# Designing a minibinder against a TusE/DsrC/DsvC family sulfur relay protein

The target is a TusE/DsrC/DsvC family sulfur relay protein from Gammaproteobacteria.

Target sequence: MHSSSAQQLHQQPVTPLFDEDGFLIDPEHWTPELAGQLAEAADIARLTDAHWQIINFLRERHLRCGAMPPMRIICRQLGTDRDAVKGLFGGCLQLWRIAGLPDPGEEARTYMD

Starting binder sequence: PSRRERRAEIMARLDLEHFLEQARRLSPEERERAARDLVEFLRRVYPDAPTLEEILEAARRHQ

Here is the predicted structure of the unmutated complex.
Amino acid sequence: MHSSSAQQLHQQPVTPLFDEDGFLIDPEHWTPELAGQLAEAADIARLTDAHWQIINFLRERHLRCGAMPPMRIICRQLGTDRDAVKGLFGGCLQLWRIAGLPDPGEEARTYMD
Amino acid sequence: PSRRERRAEIMARLDLEHFLEQARRLSPEERERAARDLVEFLRRVYPDAPTLEEILEAARRHQ
Repeated sequence: MHSSSAQQLHQQPVTPLFDEDGFLIDPEHWTPELAGQLAEAADIARLTDAHWQIINFLRERHLRCGAMPPMRIICRQLGTDRDAVKGLFGGCLQLWRIAGLPDPGEEARTYMD
Repeated sequence: PSRRERRAEIMARLDLEHFLEQARRLSPEERERAARDLVEFLRRVYPDAPTLEEILEAARRHQ
């Protein structure tokens, strides 16, 4: 479990931008420009309208609810599937990182990939 | 550079930029301590992260 390092830094006058697993620590630091740079880091040349539809859906739900449902429910609501997400983002975890969603936790990560 | 190295460079740069913005309000002693903590964190996550000296130099230039 890797929660301690990022939490230790969180109690200091400065904090890192990403945790050990590459997730944004503070959702308020997310911007569309940051999303583009995270996409570049994931070897995604450009965030297309298809990418943005998914990113915006996830961020809107996170802002409303805080908790996220299982990925299969998200895909059903989007009218897509995990293969399409893998093709667009490289996987569900990279989608989480690019969308600036908080670390889902080690247990949830095993079910997302 | 490899894809893994390129990814690490981008992520480390983003964290460094974030650190530099926060560091503007820190004393030199606080900045050095925070930079040391950042280096320790980045080296655990990214093998080719910037050195402590590189981060401190960037902080001086960021002013």

Every structure and binding outcome here is a computed prediction, with no laboratory measurement behind it.

## The first helix against the target's loop and helices

H18, in the binder's first helix, hydrogen-bonds to the backbone of target T15 and rests against P16, L17 and H29. Is the H18L change predicted to enhance binding?

Result: No, predicted binding falls sharply, and the starting binder remains the incumbent, the best design so far. Leucine still touches target L17 and H29, but loses P16 and cannot make the T15 bond. Hydrogen bonds from binder Q22 to target T15 and from binder D37 to target Q12 also disappear. Hydrophobic contact alone seems insufficient here.

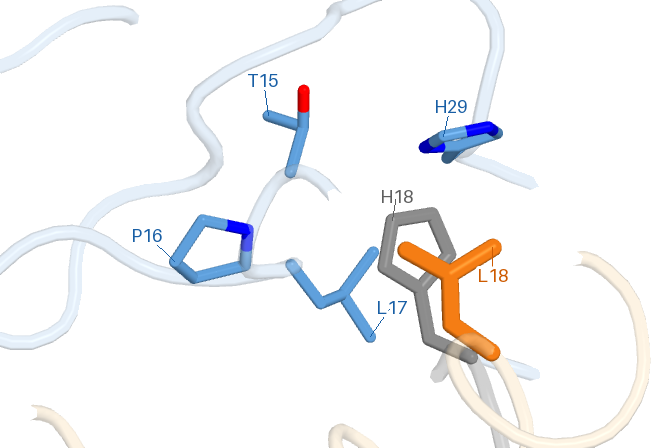
H18L beside target T15, P16, L17 and H29, with the old side chain gray, the new one orange and target residues blue. Throughout, dashed lines are the polar contacts of just the one model drawn; the text follows the consensus of the predictions, so the two can differ.

Binder R7, earlier in the same helix, lies against target A41. What happens to predicted binding with R7V?

Result: It gets weaker, and the change is dropped. Valine keeps the A41 contact, while binder M11 gains target G22 and binder D15 bonds to the backbone of target F18. However, binder R6 loses its salt bridge to target E40, binder I10 leaves E40, and binder D37 loses its bond to target Q12. Valine branches close to the backbone and suits helices poorly, which may shift how this segment sits.

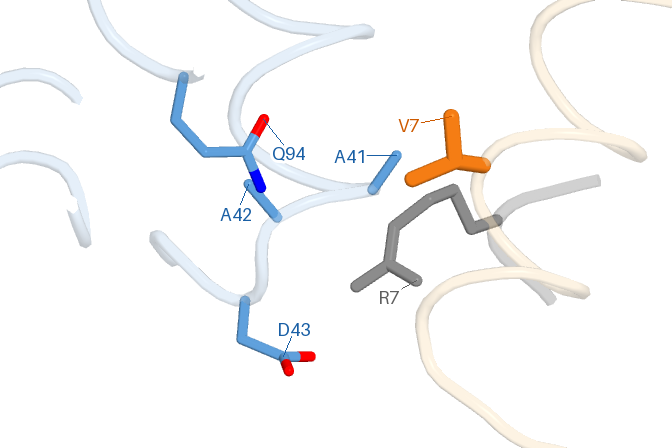
R7V with target A41, A42, D43 and Q94.

Does R7H, replacing that same arginine against target A41, make this a weaker binder in the model?

Result: No, predicted binding is about unchanged, so the incumbent keeps R7. Histidine also rests on A41 and leaves the surrounding contacts intact. The position apparently does not require arginine's length or full charge.

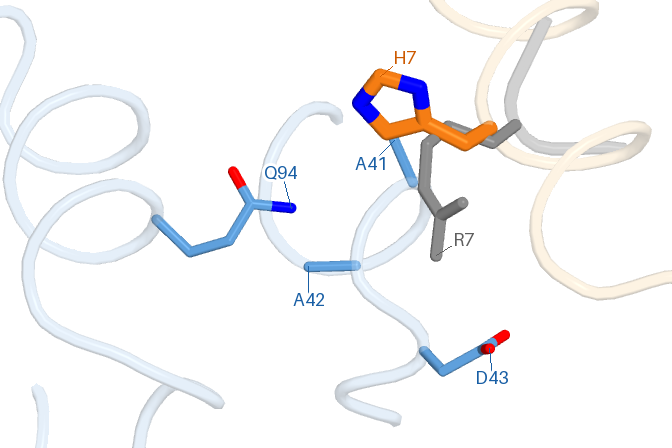
R7H with target A41, A42, D43 and Q94.

Binder L14, midway along the first helix, nestles against target F18, L34 and Q37. Does L14D leave predicted binding better or worse than the incumbent's?

Result: Far worse, and L14 stays. The design cannot be placed reliably on the target, so its contacts are unknown. A likely cause is the cost of stripping water from a charged aspartate to set it against hydrophobic F18 and L34.

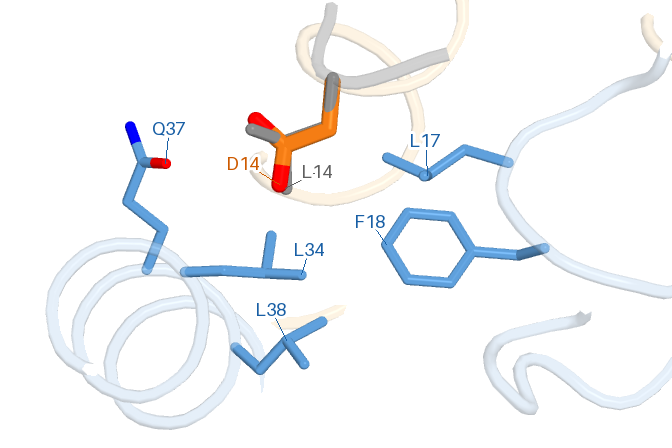
L14D laid onto the earlier design's pose, with target L17, F18, L34, Q37 and L38.

Next door, binder R13 only grazes target Q37. Is R13D expected to enhance binding?

Result: No, it greatly reduces predicted binding and is discarded. Again no trustworthy pose emerges, and the old contact is too faint to explain the drop. Aspartate may destabilize the helix or be repelled by an acidic target surface that includes E40.

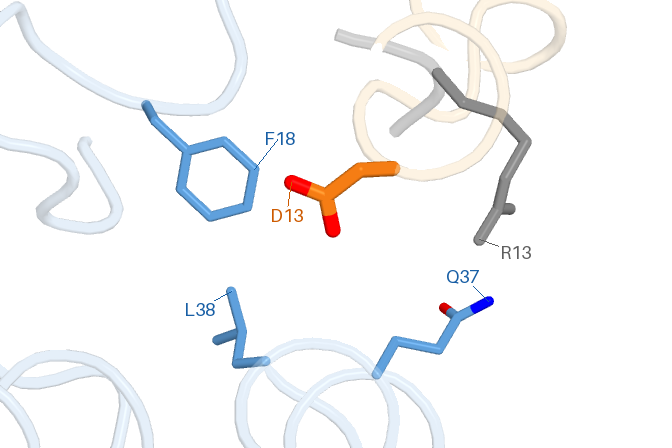
R13D laid onto the earlier design's pose, with target F18, Q37 and L38.

Binder D15, also in the first helix, touches target L17 and hydrogen-bonds to its backbone. What happens to modelled binding if we go with D15E?

Result: It improves greatly, and this design becomes the incumbent. Glutamate bonds to the backbone of target F18 as well as L17, and lies against P16 and L17. Its extra methylene probably lets the same acidic group reach the loop's backbone amides more comfortably. The gain comes even though binder H18 parts from target H29 and binder D37 loses its bond to target Q12.

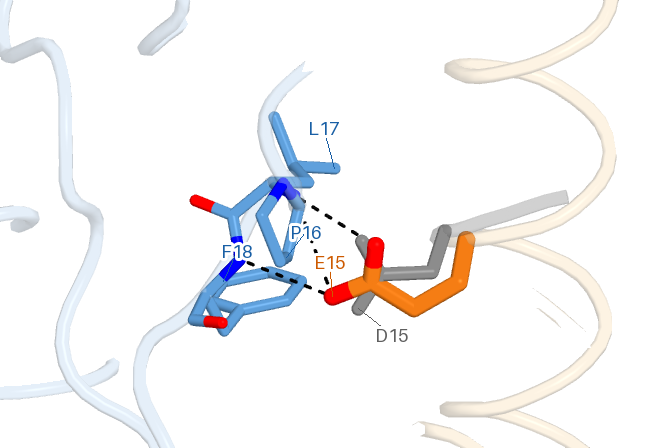
D15E with target P16, L17 and F18.

With E15 in place, does R13Y, replacing the binder arginine that brushes target Q37, weaken predicted binding?

Result: No, it stays about level, and R13 is retained. Tyrosine makes no lasting contact with the target. Since arginine can go at no evident cost, the R13D result probably reflects the arrival of aspartate more than the loss of a positive charge.

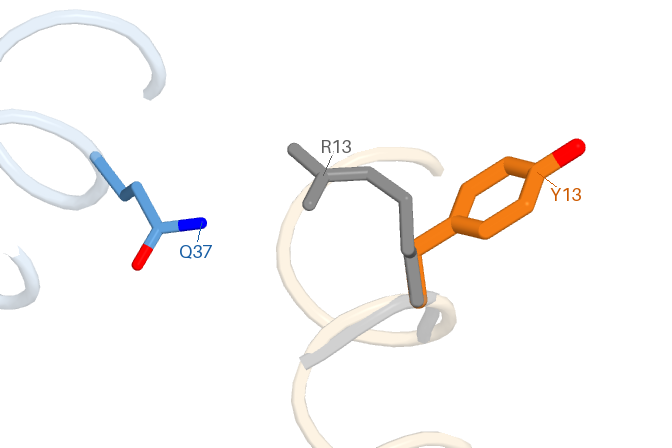
R13Y with target Q37.

## In and around the contact face of both helices

Binder L20, in the first helix, has no persistent contact with the target. Is the L20Q design predicted to bind better or worse than the incumbent?

Result: Better, so the incumbent now carries D15E/L20Q. Glutamine has no steady target partner either, and the contacts do not explain the gain. A polar side chain may simply suit this part of the binder better.

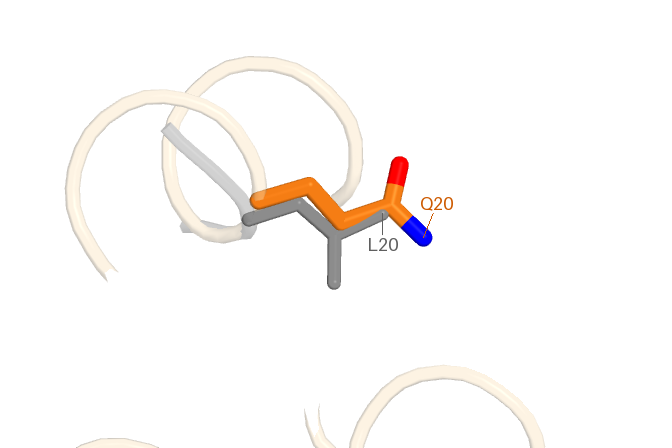
L20Q, with no target residue close enough to be drawn.

Binder R33, in the second helix, likewise makes no regular contact with the target. Does R33K enhance computed binding?

Result: No, it is essentially unaltered, and the change is not kept. Lysine preserves the charge and also stays free of the target. The salt bridge from binder R6 to target E40 disappears, suggesting that this pairing is dispensable.

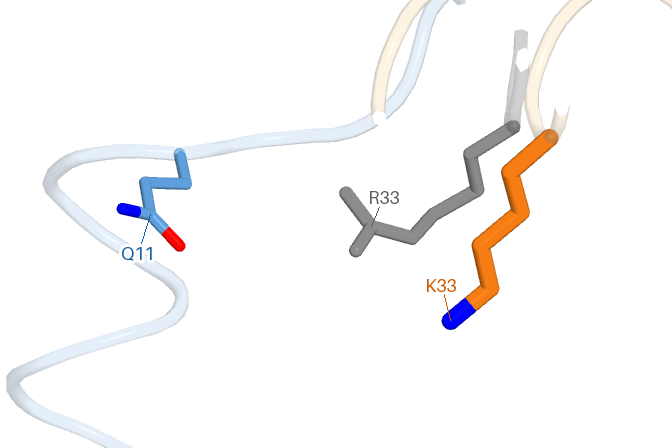
R33K with target Q11.

Back in the first helix, binder I10 sits against target E40 and A41. What does I10L do to predicted binding?

Result: It weakens it, so I10 stays. Leucine meets target Q37 and L38 instead. Binder M11 loses L38, binder L14 loses Q37, and the bridge from binder R6 to target E40 opens. Although the side chains are equal in size, leucine's different branching seems to steer it into space its neighbours were using.

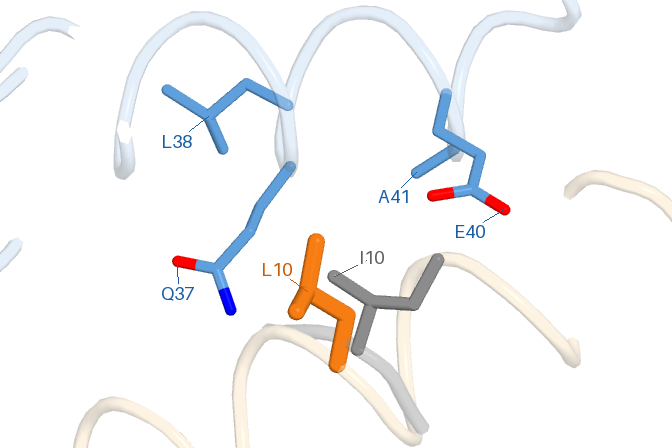
I10L with target Q37, L38, E40 and A41.

Binder Q22, late in the first helix, leans on target V14. Does Q22M make for a weaker binder in the prediction?

Result: No, modelled binding is roughly the same, and the incumbent stands. Methionine touches V14 too, so this contact probably depends little on glutamine's polar tip.

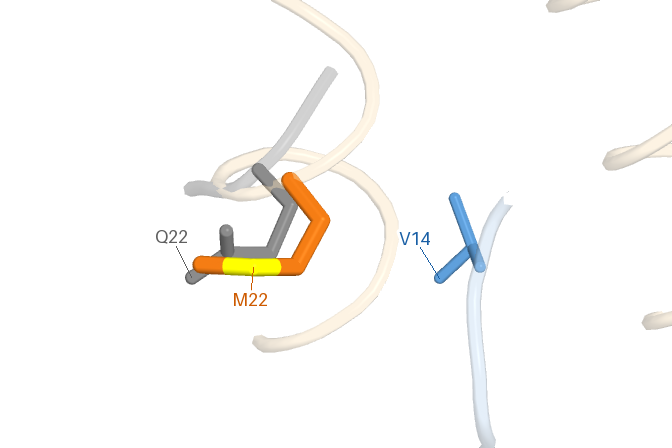
Q22M with target V14.

Binder R33 still has no settled partner on the target. Does R33H leave expected binding better or worse than the incumbent's?

Result: Neither; it looks about equal, and R33 remains. Histidine forms no stable target contact. Arginine, lysine and histidine all perform similarly, as would be expected of a position outside the working interface.

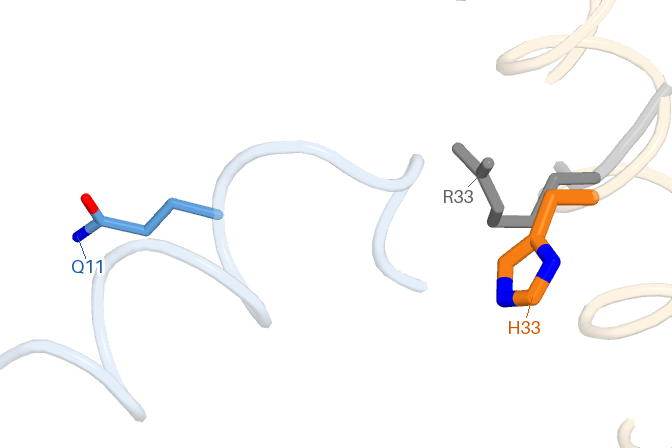
R33H with target Q11.

Binder E30, early in the second helix, only skims target Q11. Is E30M predicted to enhance binding?

Result: No, there is little difference, and E30 is kept. Methionine finds no lasting hold on the target, so its hydrophobic surface presumably goes unused. Binder R6 again loses its bridge to target E40 without an evident penalty.

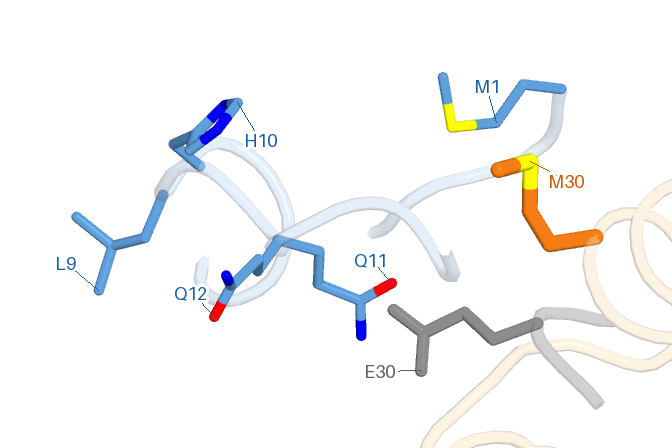
E30M with target M1, L9, H10, Q11 and Q12.

A turn further along, binder A34 touches target V14. What happens to computed binding with A34V?

Result: Nothing much; it is roughly unchanged, and alanine stays. Valine meets the same V14, while the bridge from binder R6 to target E40 is lost. There appears to be room for the added bulk, but it reaches no new partner.

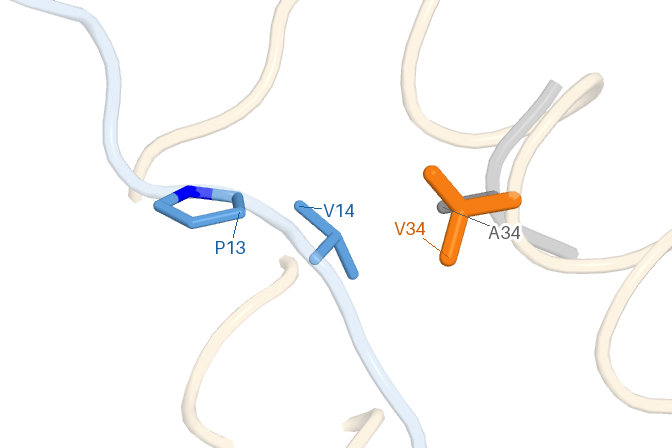
A34V with target P13 and V14.

## Contacts with the target's loops at P16 and D43

In the incumbent, binder H18 bonds to the backbone of target T15 and lies against P16 and L17. Does H18K make this a weaker binder in the model?

Result: Yes, predicted binding is much weaker, and H18 is retained. Lysine keeps the T15 bond and the L17 contact but loses P16. Further off, binder R6 trades its bridge with target E40 for contact and a backbone bond with A41, binder R7 moves from target A41 to R97, and binder I10 leaves target E40. Both leucine and lysine give up P16, which suggests that the fit of histidine's ring matters and that the hydrogen bond alone is not enough.

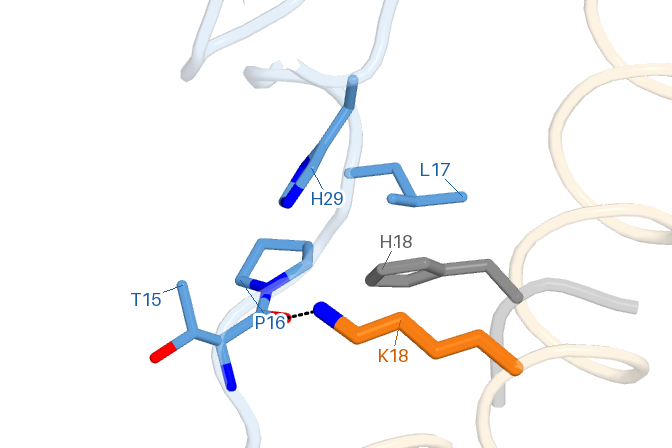
H18K with target T15, P16, L17 and H29.

Binder R3, at the start of the first helix, touches target D43 and forms a salt bridge with it. Is predicted binding better or worse than the incumbent's after R3E?

Result: Worse, so R3 stays. Glutamate still lies against D43, bringing negative charges together. Exchanging attraction for repulsion is the likely cause.

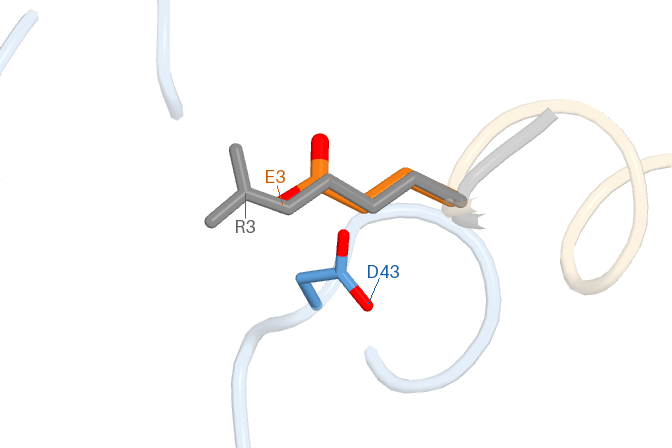
R3E with target D43.

Binder F41, in the second helix, rests on target P16. Does F41I enhance modelled binding?

Result: No, it reduces it sharply, and the incumbent keeps F41. Isoleucine also touches P16, so the contacts alone do not account for the loss. Aromatic rings often stack well against proline, and a smaller, branched side chain may cover it less fully or support the binder's own fold less well.

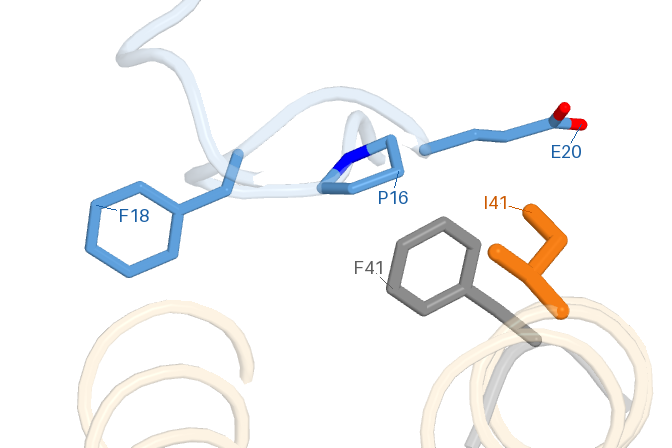
F41I with target P16, F18 and E20.

## The interface as a whole

The best design overall is D15E/L20Q. It is predicted to bind far better than the starting binder, and its interface is modelled with confidence.

Final sequence: PSRRERRAEIMARLELEHFQEQARRLSPEERERAARDLVEFLRRVYPDAPTLEEILEAARRHQ

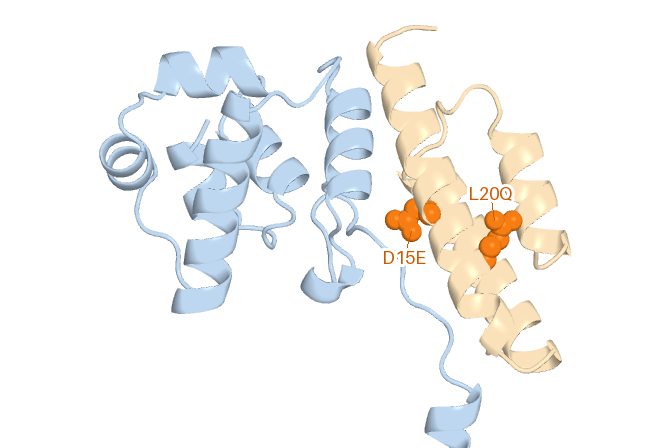
The whole final complex, with the target pale blue, the binder pale orange and the side chains changed by D15E/L20Q as orange spheres.

What does this target want from a binder? The predictions favor a close fit to the target loop from V14 to F18. That means glutamate at binder position 15 to reach the backbone of target L17 and F18, histidine at 18 to bond to target T15 while covering P16, and phenylalanine at 41, also against target P16.

Beside that loop, they favor hydrophobic side chains of a particular shape: binder L14 against target F18 and L34, and binder I10 against target E40 and A41. Binder M11 joins this patch at target F18 and L38, though no change tests it. They also favor arginine at binder position 3, opposite target D43, and glutamine over leucine at 20, away from the target.

Binder positions 22, 30, 33 and 34 tolerate the changes tried without predicted gain, as do 7 with histidine and 13 with tyrosine. The predictions argue against aspartate at 13 or 14, glutamate at 3, valine at 7, leucine at 10, and trading the rings at 18 and 41 for the non-aromatic side chains tried there.